The target was a DUF86 domain-containing protein from Oligoflexus.

Target sequence: MLKAKSSHPHLVKMVQHMVRISHYLSETSQKEFFEKRLNYDAIMKQIDLLGETVSQLVNDDQDNITKKFIDIPWAEVRAIRNRSSHNYFSIDPNIIWKYINDELPDIEAGIRNILAKRYRTTEIKDYG

Starting minibinder sequence: MEKIEFKDKEDLRKYLEEALKIFFEIKKKDPSFTKDDAYLDVFLLLYGNGNEDLAKTFRKVYEIFVAEGGDDLDEFFDKFLEAV

The predicted pose of the binder on its target:
């Protein structure tokens, strides 16, 4: 019998946030992102929400997902929340751009694999 | 974006020691800033400044360190330096 408080909803939310990031990126140039124009704020908000969702998953990991699937950098993804408001190391937006274009797709693929294999979930609706 | 080149392990150690000083200075002003936040900032600096392979080793060591219950940033840096 499946319990109501599983890790599944957090994994679904993670994918939804990453899908929205990819959508906004498809409409945003690297120059627009560096200049913090157009979809920059929307992207950074989704990044913040992604990190918050990982924090919730880690704090309530009923299905032991973070220990079973250690190829996902859970602590790293959790830490990306609040990056837009806490730039103490003065991280260049071009570094964030590189990370979200090059690293997040692999992380999304990993989460989708968990959803397919562990939960038999292959379709995710793109609603907020 | 300026590339950073480390000549040897001691050069890398000094870089991490400076990051640790910055972490403690931030912690005084903003107690909500955690070791995970500092980890990510250093990761991103390495990742974006010509040290992507080193950054991926940094990530691998960190995820293992945290999974084993590690919570001390300077202990993590020591473990990373042992691995490279």
């Amino acid at each position: 019998m499946l319990k109501a408080k599983s890790s599944h909803p957090h994994l679904v939310k993670m994918v939804q946030h990453m899908v929205r990031i990819s959508h906004y990126l498809s409409e945003t140039s690297q120059k627009e992102f560096f200049e913090k124009r157009l979809n920059y704020d929307a992207i950074m908000k989704q990044i913040d929400l992604l990190g918050e969702t990982v924090s919730q998953l880690v704090n309530d990991d009923q299905d032991n997902i973070t220990k079973k699937f250690i190829d996902i950098p859970w602590a790293e993804v959790r830490a990306i929340r609040n990056r837009s408001s806490h730039n103490y190391f003065s991280i260049d937006p071009n570094i964030i751009w590189k990370y979200i274009n090059d690293e997040l797709p692999d992380i999304e693929a990993g989460i989708r694999n968990i959803l397919a294999k562990r939960y038999r979930t292959t379709e995710i609706k793109d609603y907020g | 974006m300026e590339k950073i080149e480390f000549k040897d392990k001691e050069d890398l150690r000094k870089y991490l020691e400076e990051a640790l000083k910055i972490f403690f200075e931030i912690k005084k002003k903003d107690p909500s800033f955690t070791k995970d936040d500092a980890y990510l900032d250093v990761f991103l600096l390495l990742y974006g400044n010509g040290n992507e392979d080193l950054a991926k080793t940094f990530r691998k060591v960190y995820e293992i360190f945290v999974a084993e219950g590690g919570d001390d940033l300077d202990e993590f840096f020591d473990k990373f330096l042992e691995a490279v």

No experimental measurements were used; all structures and binding effects were computational predictions.

## Step 1: Position 36

The sequence containing D to W at position 36, in the binder's second helix, was predicted to bind far more loosely than the starting design. Both side chains only grazed target R78 and A79, so the large indole gained nothing. Elsewhere, binder F33 and L45 lost their packing on target F89 and I91, respectively. The change was discarded.

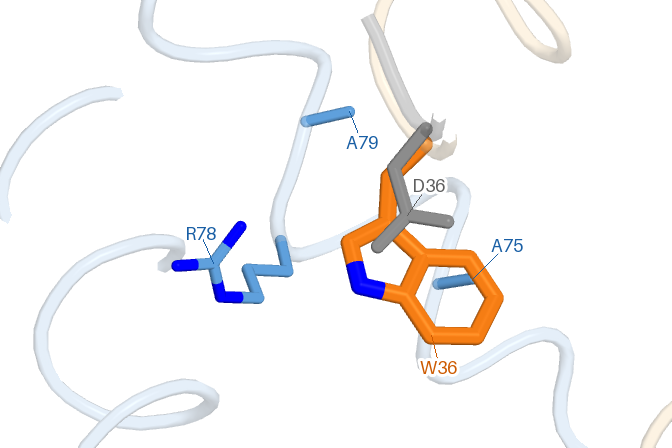
D to W at position 36 beside target A75, R78 and A79, with the old side chain gray, the new one orange and target residues blue. These views use one predicted model apiece and draw its polar contacts as dashes; the discussion ignores those that don't recur across predictions.

## Step 2: Position 59

A variant with R to N at position 59, in the third helix, was modelled as a weaker binder than the starting design and set aside. Arginine had rested on target P73 and formed salt bridges with target E76 and E103. The short, neutral asparagine met only target A75, and the binder shifted, suggesting that the bridges had held it in place.

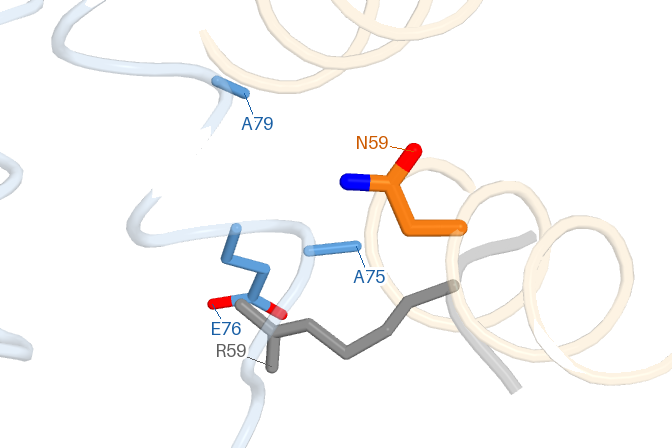
R to N at position 59 near target A75, E76 and A79, with the old binder overlaid on the new pose.

## Step 3: Position 47

Introducing Y to R at position 47, in the second helix, lowered predicted binding sharply. Tyrosine had packed against target K98, Y99 and E103 and hydrogen-bonded to E103. Arginine offered only a salt bridge to E103, apparently a poor substitute for the ring's broad surface. The starting design was retained.

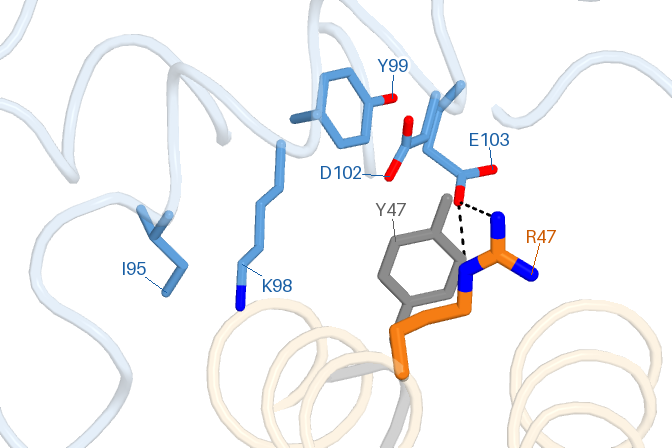
Y to R at position 47 with target I95, K98, Y99, D102 and E103.

## Step 4: Position 22

The change of I to L at position 22, in the first helix, was predicted to strengthen binding and gave the best design so far. Both isomers lay against target F89, while binder Y62 and E63 lost interactions with target A75. These contacts did not explain the gain.

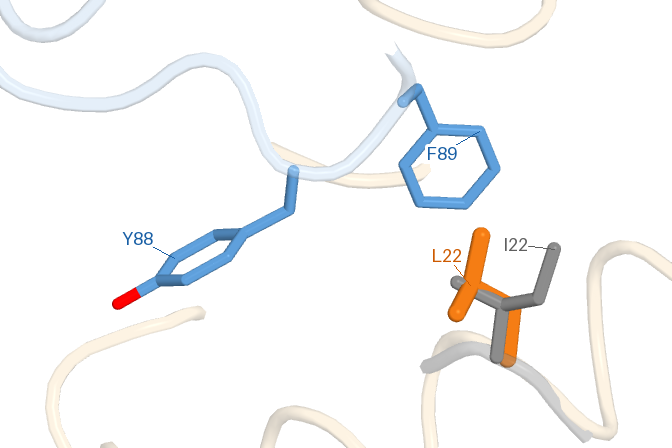
I to L at position 22 beside target Y88 and F89.

## Step 5: Position 36

Following D to Y at position 36, the modelled complex showed severely impaired binding relative to the best design so far. In that design, the aspartate formed a salt bridge with target R78, whereas tyrosine found no stable partner. As with tryptophan, a bulky ring seemed ill suited here, and aspartate was kept.

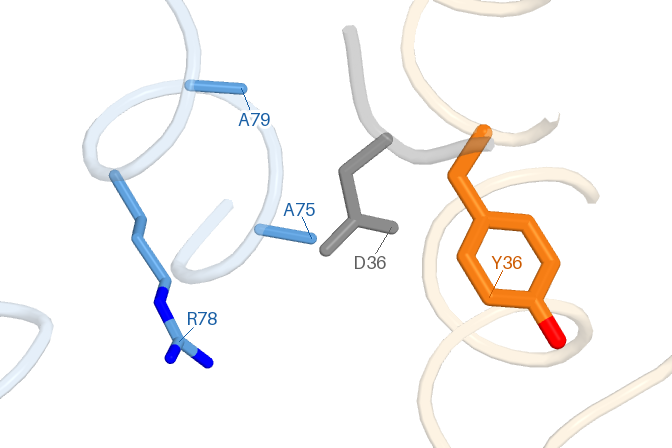
D to Y at position 36 near target A75, R78 and A79.

## Step 6: Position 59

The sequence containing R to Y at position 59 was predicted to bind much more loosely and was dropped. Like asparagine, tyrosine touched target A75 but forfeited the salt bridges to target E76 and E103, and the binder moved. Similar losses from small and large neutral residues pointed to a need for positive charge.

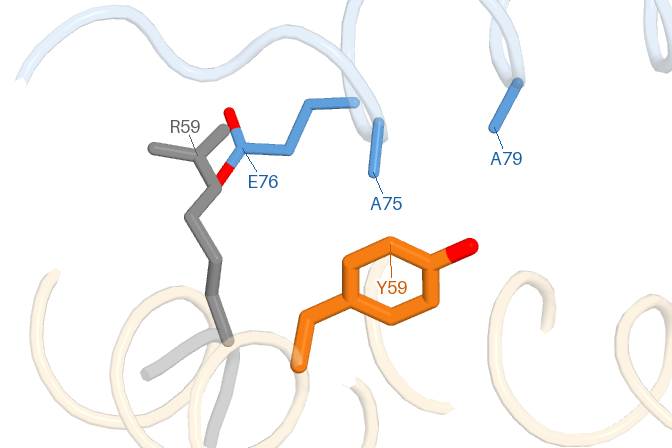
R to Y at position 59 near target A75, E76 and A79, with the old binder superposed on the new pose.

## Step 7: Position 41

Built from the best design so far, the variant with D to N at position 41 was computed to be neither clearly stronger nor weaker and was not adopted. This second-helix residue stayed against target F89 but lost its salt bridge to target R83 and contact with target I91. New hydrogen bonds from binder E63 to the backbone of target W74 and A75 may have compensated.

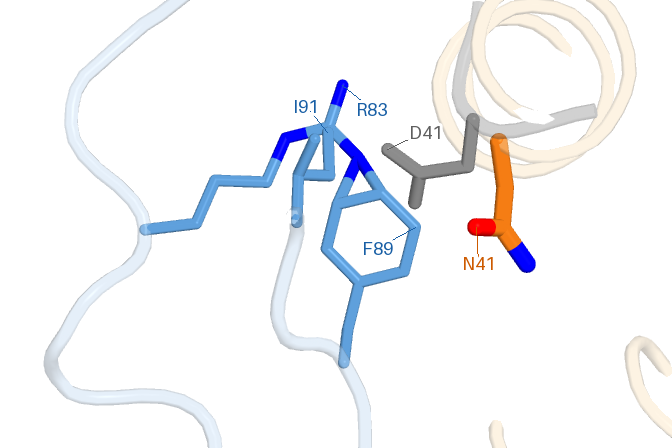
D to N at position 41 with target R83, F89 and I91.

## Step 8: Position 23

Introducing F to H at position 23, in the first helix, lowered predicted binding. Phenylalanine had only brushed target F89, and histidine made no persistent contact. However, binder L22, I26 and F33 all lost their packing on F89, suggesting that the phenylalanine supported its hydrophobic neighbours. It was retained.

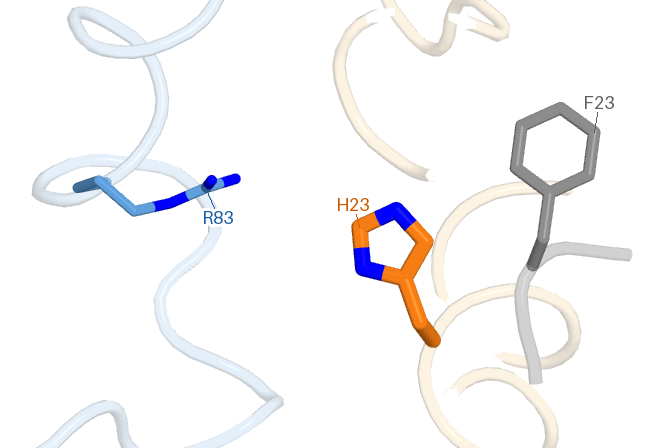
F to H at position 23 with target R83, the old binder overlaid on the new pose.

## Step 9: Positions 23 and 62

Together, F to H at position 23 and Y to W at position 62 were predicted to weaken binding, and neither was kept. Histidine now reached target F89, although binder F33 again lost it. In the third helix, tryptophan merely skimmed target A75, as tyrosine had. The larger ring thus did not appear to offset the cost of histidine.

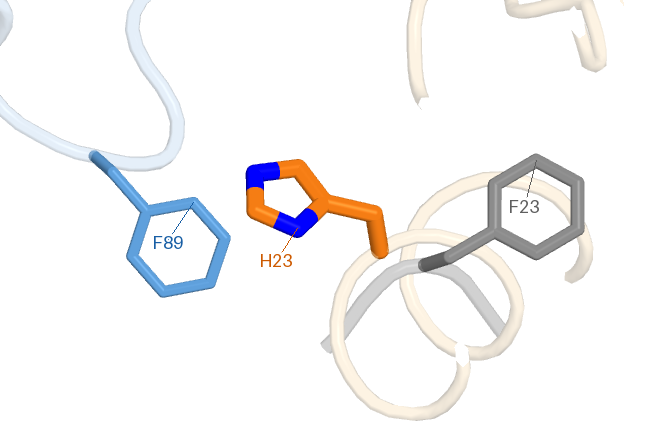
F to H at position 23 beside target F89.

## Step 10: Position 56

Following K to Y at position 56, in the third helix, the complex showed improved predicted binding. Lysine had scarcely reached target E103, whereas tyrosine both packed against it and hydrogen-bonded to it. A well-placed ring and hydroxyl seemed more useful than a complementary charge that formed no salt bridge. With L22 and Y56, this became the best design so far.

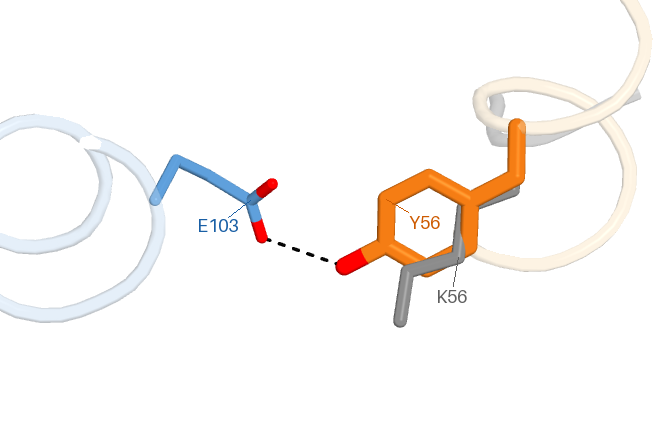
K to Y at position 56 beside target E103.

## Step 11: Position 40

The sequence containing L to P at position 40 was predicted to bind far more loosely and was rejected. Leucine had lain across target E76, A79, I80 and R83. Proline lost the latter two and met target A75 as the binder shifted. Lacking both leucine's reach and a backbone amide hydrogen, it probably left a gap and disturbed the second helix.

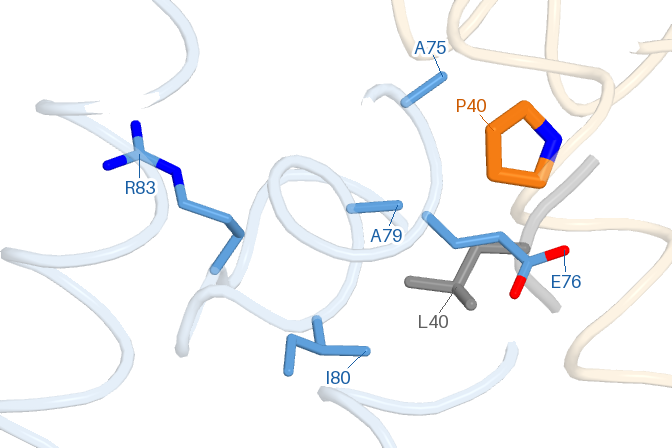
L to P at position 40 with target A75, E76, A79, I80 and R83.

## Step 12: Positions 26 and 45

The variant combining I to T at position 26 and L to Y at position 45 was modelled as a weaker binder than the best design so far and was discarded. In the first helix, the smaller, polar threonine gave up target Y88 and F89 and only grazed target N87. In the second, tyrosine kept target F89 but lost target I91. Either loss of hydrophobic packing could have been responsible.

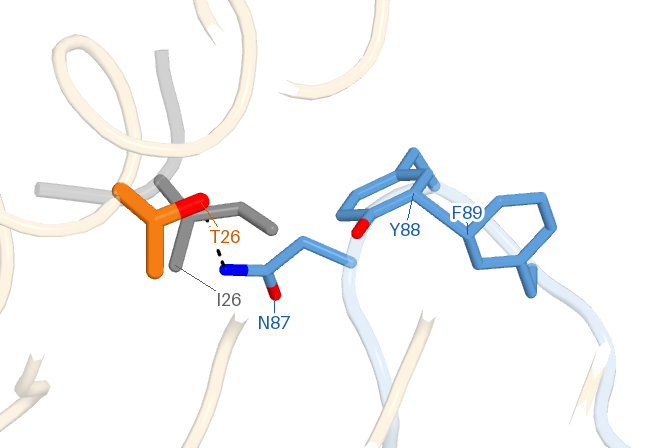
I to T at position 26 near target N87, Y88 and F89.

## Step 13: Positions 38 and 63

Introducing A to F at position 38 and E to N at position 63 raised predicted binding, and both were carried forward. On the second helix, phenylalanine reached target F89 where alanine had made no lasting contact. On the third, glutamate had touched target P73 and hydrogen-bonded to the backbone of target W74 and A75; asparagine instead bonded to the backbone of target I70. Neither change was tested alone, so the credit could not be divided.

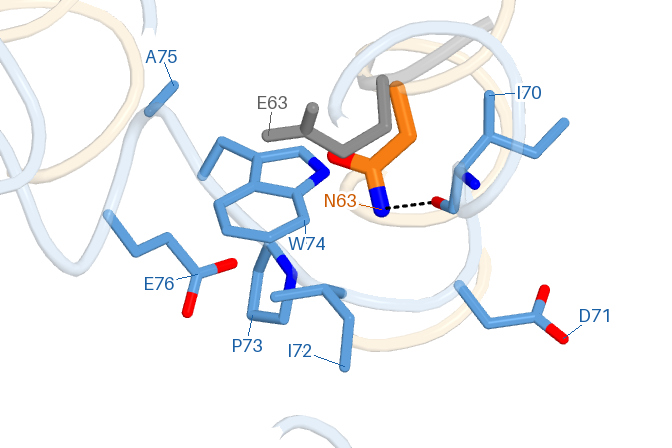
E to N at position 63 alongside target residues I70 through E76.

## Step 14: Positions 30 and 38

The pairing of D to A at position 30 with F to L at position 38 was predicted to leave binding essentially unchanged and was not adopted. Alanine, in a binder loop, lost the aspartate's hydrogen bond and most of its contact with target Y88, while leucine preserved packing on target F89. Unless opposing effects cancelled, neither that bond nor an aromatic ring at position 38 was essential.

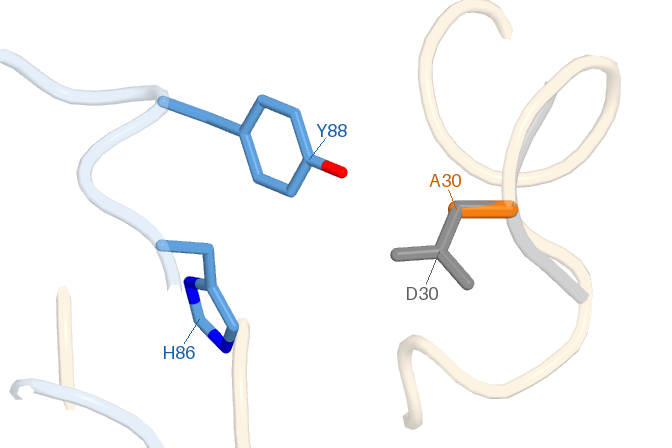
D to A at position 30 near target H86 and Y88.

## Step 15: Position 41

Following D to L at position 41, the modelled complex showed impaired binding, so aspartate remained. Leucine touched target F89 but lost target R83 and I91, and binder L22 and F38 came away from F89. Because asparagine had earlier been tolerated without the salt bridge, polarity or shape probably mattered more here than charge.

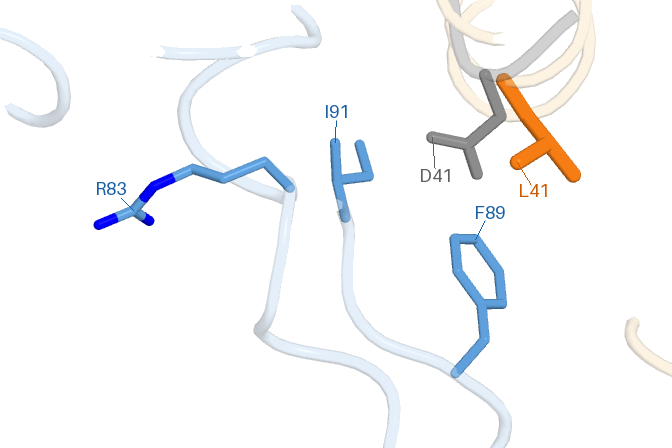
D to L at position 41 with target R83, F89 and I91.

## Step 16: Position 22

The sequence containing L to V at position 22 was predicted to bind about as tightly as the best design so far, and leucine was kept. The smaller valine still packed against target F89. Isoleucine had done so too, leaving its poorer showing unexplained.

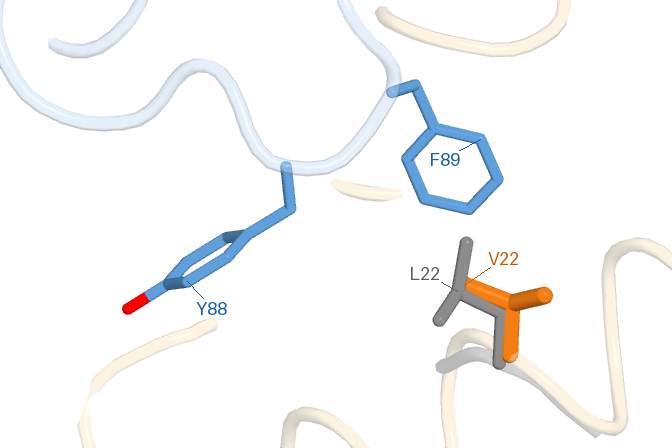
L to V at position 22 beside target Y88 and F89.

## What the predictions favored

The best design overall arose in step 13 and was predicted to bind far more strongly than the start, with a confidently modelled interface. It carried I to L at position 22, A to F at position 38, K to Y at position 56 and E to N at position 63.

Final sequence: MEKIEFKDKEDLRKYLEEALKLFFEIKKKDPSFTKDDFYLDVFLLLYGNGNEDLAYTFRKVYNIFVAEGGDDLDEFFDKFLEAV

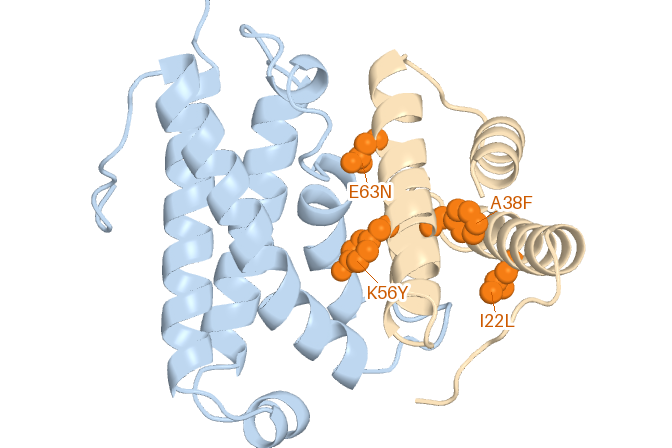
The final complex, with the target pale blue, the binder pale orange and side chains that differ from the start as orange spheres.

The predictions favored a hydrophobic cluster around target F89, formed by binder L22, I26, F33, F38 and L45 and probably supported by binder F23. Valine also served at position 22. Along the binder's second helix, L40, F43 and L44 supplied nonpolar packing, and a small polar residue suited position 41. The target's acidic E76 and E103 were best met by arginine at position 59, with tyrosines at 47 and 56 adding both packing and hydrogen bonds to E103. Asparagine at 63 was favored in combination with phenylalanine at 38.

The changes to avoid, as judged by predicted binding, were bulky aromatics at binder position 36, proline at 40, leucine at 41, arginine at 47, neutral replacements at 59, histidine at 23, and the more polar pairing of threonine at 26 with tyrosine at 45.